Client: A phenylalanine on a strand of my target, a TF-B3 domain-containing protein from Solanum, lies against the helix of my 88-residue minibinder.

The target is: MEDEEVDENNSQVVVIDKYSSHSVSIPNKFAQQHLPPLASGKSMILEFEDFGGNKFMMEVVHSNYGDYYYLRTGWDRFQNQHKLESGDFIYFSKKNDSYLIYSCKTPKPEELDLQLPNESIERVQVLVKNLCAKDPKCLRLSKKEVEGNLDQNLILQVGEEIILPLHDPIQKKSFTVQLLHADQEEYHIRGREWEEYVAQHNLFIFDETTIFVNKVILDPTAEVQLVNISYHYEITYQTRATNQPQKKPKLLGTTAETSSAPASTAVDNSSAPASTTVDNKNS

The starting binder is: MDDRRRLFQFFDLRAGDRRARVRVRLDVETDDDGRTRVEAEATAIDPDDSDDDDEPSPSTTLFFEGPVDDYKLLALALFAAAAFFERA

A model of the two together, with the target as the first chain:
Amino acid sequence: MEDEEVDENNSQVVVIDKYSSHSVSIPNKFAQQHLPPLASGKSMILEFEDFGGNKFMMEVVHSNYGDYYYLRTGWDRFQNQHKLESGDFIYFSKKNDSYLIYSCKTPKPEELDLQLPNESIERVQVLVKNLCAKDPKCLRLSKKEVEGNLDQNLILQVGEEIILPLHDPIQKKSFTVQLLHADQEEYHIRGREWEEYVAQHNLFIFDETTIFVNKVILDPTAEVQLVNISYHYEITYQTRATNQPQKKPKLLGTTAETSSAPASTAVDNSSAPASTTVDNKNS
Amino acid sequence: MDDRRRLFQFFDLRAGDRRARVRVRLDVETDDDGRTRVEAEATAIDPDDSDDDDEPSPSTTLFFEGPVDDYKLLALALFAAAAFFERA
Repeated sequence: MEDEEVDENNSQVVVIDKYSSHSVSIPNKFAQQHLPPLASGKSMILEFEDFGGNKFMMEVVHSNYGDYYYLRTGWDRFQNQHKLESGDFIYFSKKNDSYLIYSCKTPKPEELDLQLPNESIERVQVLVKNLCAKDPKCLRLSKKEVEGNLDQNLILQVGEEIILPLHDPIQKKSFTVQLLHADQEEYHIRGREWEEYVAQHNLFIFDETTIFVNKVILDPTAEVQLVNISYHYEITYQTRATNQPQKKPKLLGTTAETSSAPASTAVDNSSAPASTTVDNKNS
Repeated sequence: MDDRRRLFQFFDLRAGDRRARVRVRLDVETDDDGRTRVEAEATAIDPDDSDDDDEPSPSTTLFFEGPVDDYKLLALALFAAAAFFERA
């Protein structure tokens, strides 16, 4: 029943861990379907090609102690060239007569900022929305604002969501939000890191806060990775301590200056580097 | 008694002059023991999306087992899209 749909495109992702410094497992399904026959206790040298077309000669071993396959000799060169660390991924594939091995690094929130090149081609403003001061837990967007502007080719049914990464250029850190198709008319941006963003910048203190999201188009020649994303999203804001009834005549200059710097009072999240709390889960 | 969550991700990928928009469906299941499995299926977004005939659209599916957060799900989704893009 599934025989005809057993496709070489289906692969088990292998997670790099502490034990991967000298060898790495090959998923049994891949080994059984695609590797040349290899008797237990034997090994062979195969040529693997990475995403950029670089070739790696690696020893495939069929273990004596079970039905396991792994890479041994040559693996450390691949791992070092791709700078693989614990938590990163690899996957094996076969295309025609070529064996392929691809890798992907798992981003950390702080490292996302270090990986973004400054050589953007352009910034396109794709969202302008006033924040509702009474509901700090979500930003409500119309269907047109999302499907017409933020991502014109987004197709989500009601109840479906994406994880939307946003970069905060003021704090130079990235975070994730949920973009949920909440009902027939609305999408919501929400989530714990959304609430933290709003709190860190004290966005409820002001009479009017406008949220801006820019799509930052990346220079295709500036990417260092083999597979490039064409854009990413930045989030900024503008607050307006509008000419309020000046019942506070003592600090006139502060209202203008503090409108851009209140984040210092909600800095607690900026002192939580990814190295400490990331071992735990959000789930 | 599993907990199931379905997410989507959309990527516009490029390599030189090659460009593609890829959709990834993430099916995340957590069983009663707290083990999490993720299936990430990447397909092209085709403007003529009525599928050229009754042939199934090409796809690349990756499977992951282990704890996840949003960052790992994003990484897995991008990885599936990249693997699909390379095979196309």

Consultant: That is target F89. All structures and binding effects here are computed predictions, not laboratory measurements.

Client: The first step is R5Y/Q9F/L73K/E86A. On the binder's first strand, R5 pairs with target E161 and Q9 hydrogen-bonds to target I163's backbone. On its helix, L73 touches that isoleucine and E86 touches target F51. Does this bind better?

Consultant: No, it is predicted to be far worse. The binder has no reliable placement, so new contacts cannot be read. Losing polar links while putting a charge against isoleucine may be responsible. The starting design remains the baseline.

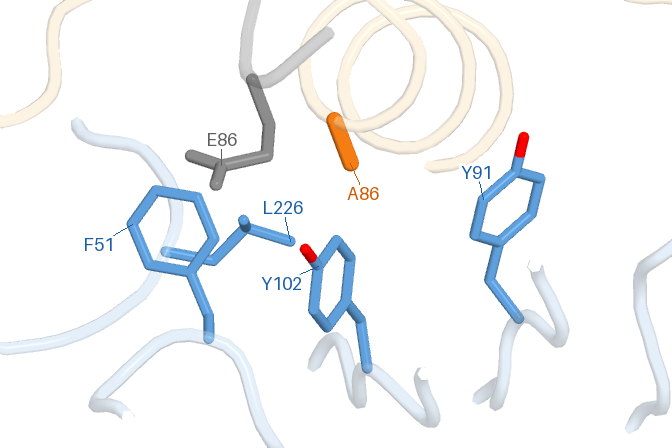
E86A near target F51, Y91 and Y102, with the old side chain gray, the new one orange and target residues blue. Each close-up shows one of several predicted models, with close polar atoms joined by dashes; the description keeps to bonds found in a majority of the models.

Client: Binder strand residue D12 hydrogen-bonds to target S230 and Y231, and loop residue S59 to target N9. Should I expect D12S/S59P to leave binding intact?

Consultant: Yes, roughly intact in the prediction, and the baseline stays. The serine grazes target N153 and the proline has no lasting partner, suggesting those bonds are dispensable.

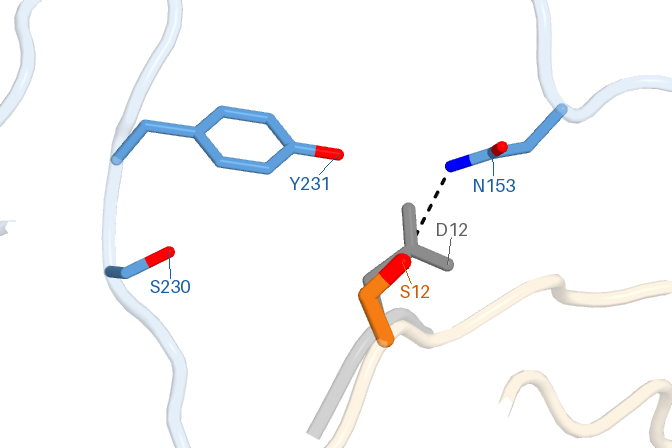
D12S beside target N153, S230 and Y231.

Client: In the binder's strands, F10 touches target L154, L156 and I162, and L62 touches target V13 and Y91. Its helix residues D70 and Y71 hydrogen-bond to target T176 and E193, respectively. What does F10W/L62F/D70N/Y71F do to affinity?

Consultant: It reduces predicted affinity. Binder W10 adds target I155, F62 loses target Y91, and N70 keeps its bond. Binder F71 reaches target P107, P109 and L112 but has no hydroxyl for E193, while binder F63 loses its backbone pairing. Extra packing apparently cannot repay those losses.

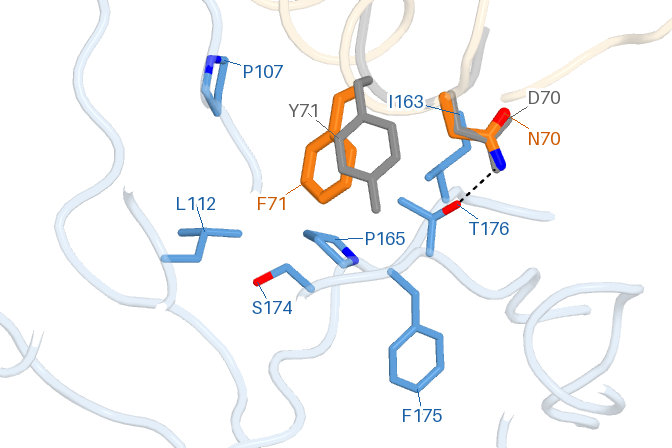
Y71F/D70N among target P107, L112, F175 and T176.

Client: Next is R14M/R21N/F63I/D70Y. In the binder's strands, R14 bonds to target D219's backbone, R21 pairs with target D151, and F63 shares backbone bonds with target S11 and V13. Binder D70 bonds to target T176. Is this variant going to bind worse?

Consultant: Yes, worse, as modelled. The methionine rests against target P220 and S230, and the tyrosine bonds to target Q178, but the asparagine and isoleucine hardly reach the target. The lost salt bridge and strand pairing may outweigh the gains.

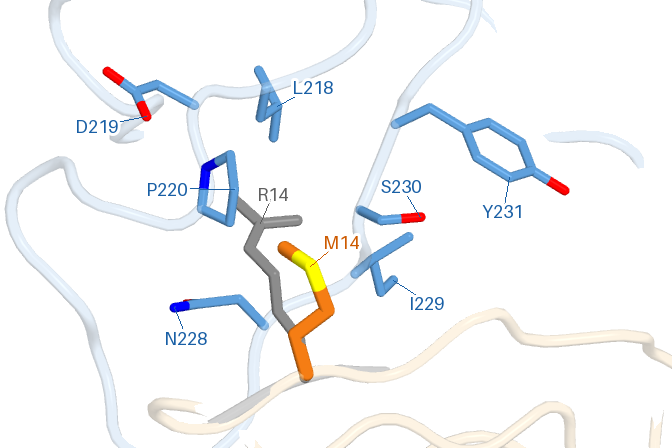
R14M near target D219, P220, N228 and S230.

Client: At the binder helix's end, R87 bonds to target N9 and S93, while neighbouring A88 has no regular partner. How does R87E/A88Y alter the interaction?

Consultant: The computed interaction is essentially unaltered, so neither replacement is kept. The glutamate bonds to target Y91, perhaps an even trade, and the new tyrosine finds no partner.

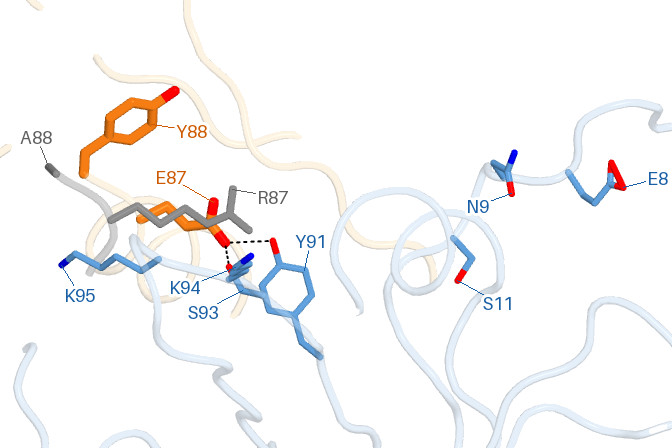
R87E/A88Y near target N9, Y91 and S93.

Client: Binder F63 lies against target N10 alongside its backbone pairing, and binder loop residue D69 has no persistent contact. Does F63L/D69E bind better?

Consultant: No, predicted binding is worse. Neither new residue holds on to the target, and binder Y71 loses its bond to target E193. Loosened strand pairing may contribute, though neither replacement is tested alone.

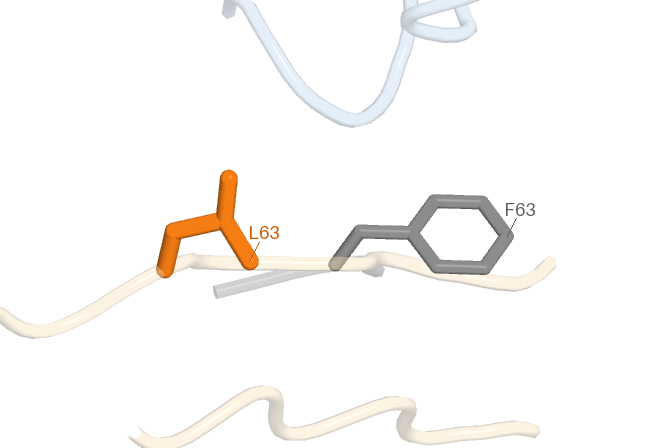
F63L with the old binder overlaid on the new pose, and no target residue near enough to draw.

Client: Binder strand residue F8 touches target L156 and E160, while E39, on another strand, is unengaged. On the helix, Y71 bonds to target E193 and A82 touches target V227. Should I expect F8R/E39R/Y71R/A82F to change binding?

Consultant: Yes, for the better in the prediction, and this becomes the baseline. Binder R8 and the unchanged R6 form salt bridges with target E160, as binder R71 does with target E193. Binder F82 meets target L226, and R39 stays unengaged. Matching those glutamates with positive charge probably helps, but no replacement earns sole credit.

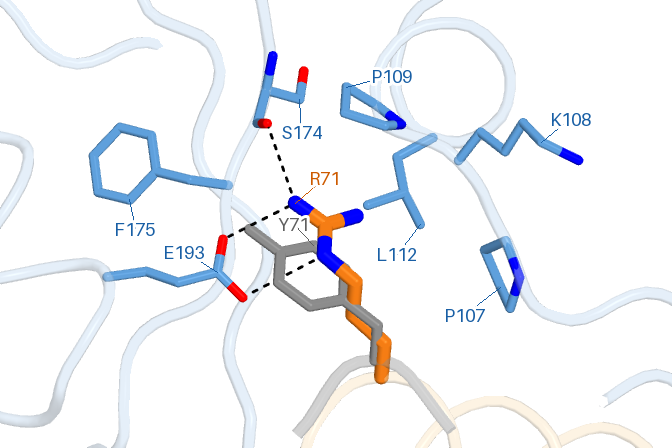
Y71R among target P109, S174 and E193.

Client: In the binder's helix, L78 now touches target V227, and F79 spreads over target V13, I90, Y91 and Y102 through C104. What does L78Q/F79L do to affinity?

Consultant: It raises expected affinity, and both replacements join the baseline. The glutamine lies against target C104, while the leucine retains target V13, Y91, Y102 and C104. Binder R71 gains target P107, and binder L74 meets target I163. Perhaps the pair, with less bulk at position 79, seats the helix better.

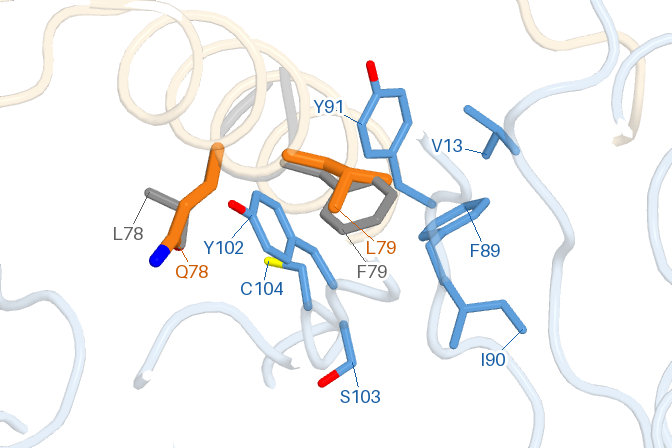
F79L/L78Q against target V13, Y91, Y102 and C104.

Client: Binder strand residue F64 and helix residues K72 and L76 all touch target F89, and binder F85 touches target F51. Is F64V/K72L/L76S/F85Y going to bind worse?

Consultant: Yes, it is predicted to, and the binder shifts. Its L72 and Y85 keep those partners, but V64 disengages and S76 only brushes target F89. The smaller side chains probably leave that hydrophobic ring poorly covered.

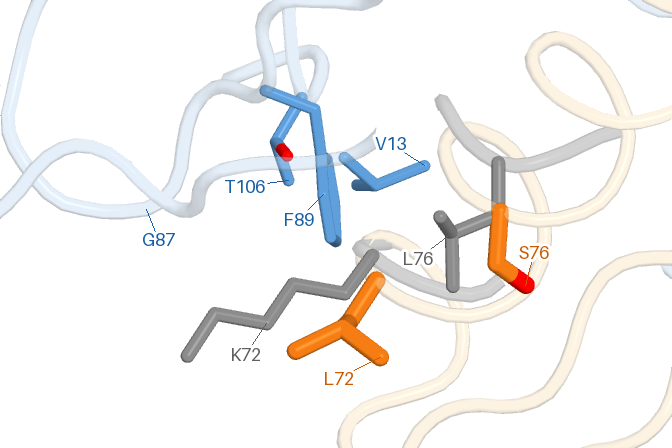
K72L/L76S around target F89 and T106.

Client: Binder F63 now touches target V6 and N10, and binder K72 touches target F89 and T106. State how F63T/K72Q alters the interaction.

Consultant: The modelled interaction is about the same, so the baseline stands. The threonine bonds to target S11's backbone, and the glutamine keeps lysine's contacts while bonding to target G87's backbone. Position 63 apparently needs no ring here, perhaps because threonine stays engaged where isoleucine and leucine largely let go.

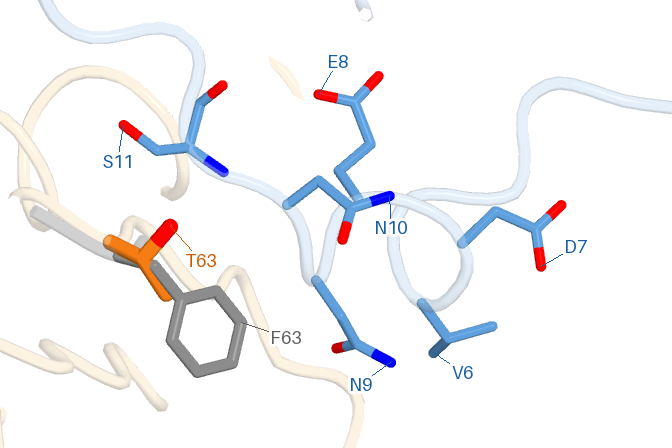
F63T beside target V6, N10 and S11.

Client: In the binder's strands, A15 grazes target F51 and R19 has no settled contact. Does A15Y/R19W bind better?

Consultant: No, about the same by prediction, and neither is kept. The tyrosine reaches target Q225 and the tryptophan stays free, suggesting these positions are peripheral.

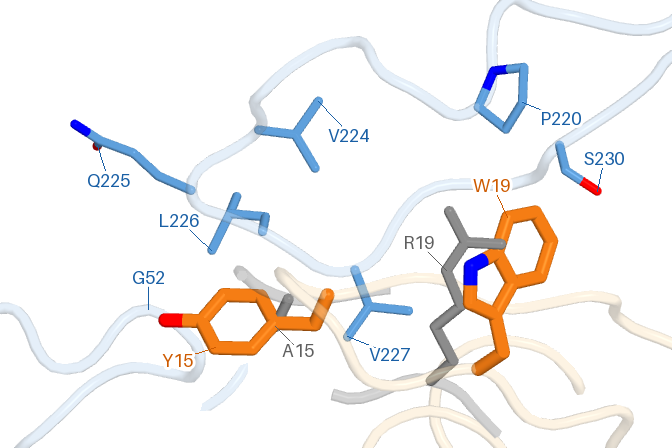
A15Y/R19W near target P220, Q225 and L226.

Client: Binder Q9 bonds to target I163's backbone, and R14 skims the target loop around P220. On the helix, Q78 touches target C104, and E86 meets target K95, L100 and Y102. Should I expect Q9V/R14M/Q78I/E86W to leave binding intact?

Consultant: No, expect a large change for the worse. The valine and isoleucine keep their neighbours, the methionine pairs with target N228's backbone, and the tryptophan moves to target F51. However, the binder shifts, and its R6 and R8 lose contacts with target E160. Valine's side chain cannot hydrogen-bond, which may help unseat the strand.

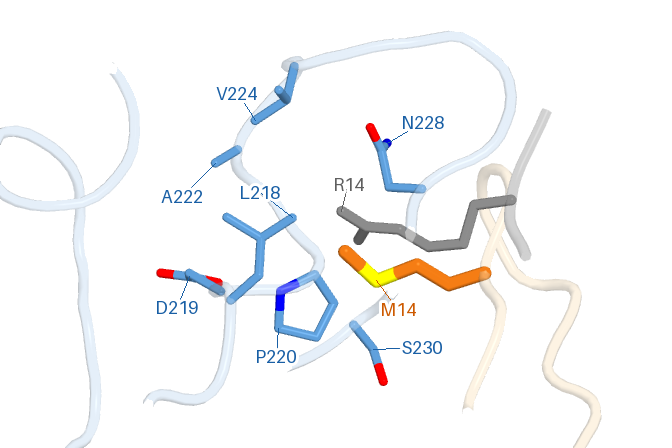
R14M beside target P220, N228 and S230.

Client: Binder strand residue L7 touches target E161 and I163, and helix residue L74 shares that isoleucine. Binder R19 and R39 are unengaged. What does L7W/R19P/R39F/L74F do to affinity?

Consultant: It reduces computed affinity. Binder W7 bonds to target E161 but leaves I163, while binder F74 adds target P107 and P165. The other replacements find no partner. The contacts do not clearly explain the decline, though proline might disturb the binder's own strand.

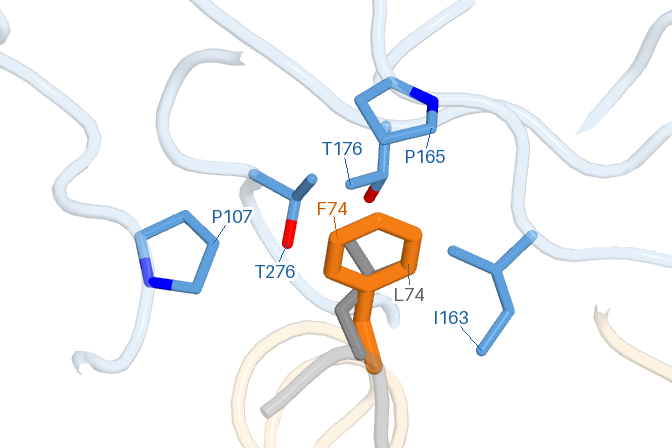
L74F among target P107, I163 and P165.

Client: Binder R8 pairs with target E160, Q9 bonds to target I163, F10 touches target I162, and loop residue G16 is free. Is R8H/Q9F/F10N/G16S going to bind worse?

Consultant: Yes, the prediction is worse. The histidine trades the salt bridge for a hydrogen bond, and the new phenylalanine touches target I163 without bonding. The asparagine turns to target D151 and N153, and the serine brushes target L226. Weaker charge pairing and lost hydrophobic contact plausibly loosen the strand.

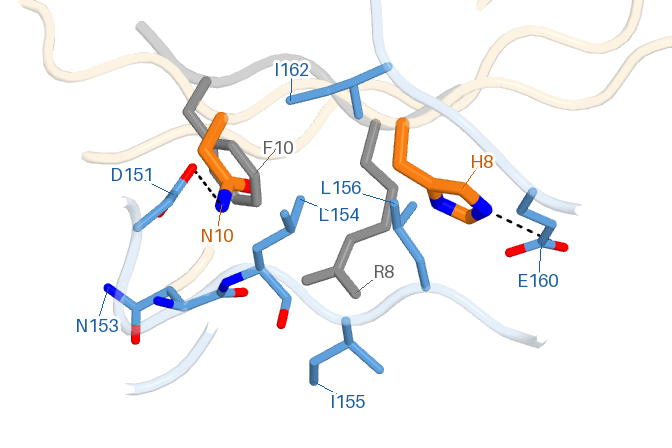
R8H/F10N near target D151, N153, E160 and I162.

Client: Which design comes out best?

Consultant: The one carrying F8R/E39R/Y71R/A82F and L78Q/F79L. It is predicted to bind far better than the start, with a confidently modelled interface.

Its sequence is: MDDRRRLRQFFDLRAGDRRARVRVRLDVETDDDGRTRVRAEATAIDPDDSDDDDEPSPSTTLFFEGPVDDRKLLALAQLAAFAFFERA

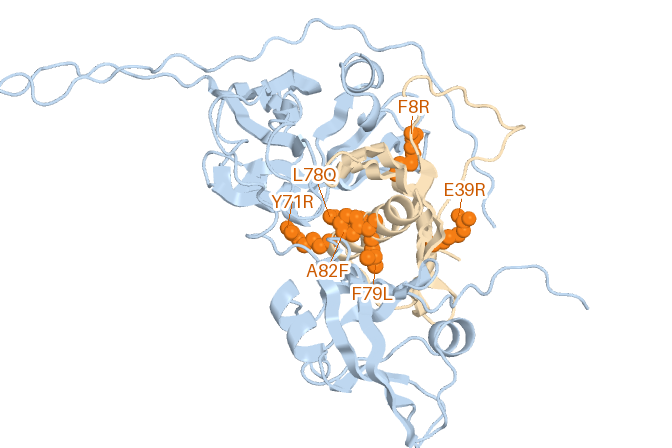
The whole final complex, with the target pale blue, the binder pale orange and changed side chains as orange spheres.

Client: What does this target want from a binder?

Consultant: The predictions favor positive charges around a hydrophobic centre, although replacements always come in groups, so individual roles are inferred. Arginines at binder positions 5, 6 and 8 meet target E161 and E160, and one at 71 meets target E193. The binder's first strand also seems to need a hydrogen-bonding side chain at 9 and hydrophobic ones at 7 and 10, facing target I162 and I163.

In the centre, the favored design covers target F89 with binder F64 and L76, sets binder Q78 and L79 against the target sheet around C104, and brings binder F82 and F85 to target F51. The predictions argue against shrinking the cover over target F89, making binder position 9 nonpolar, disengaging position 63, or trading polar links for extra aromatic bulk.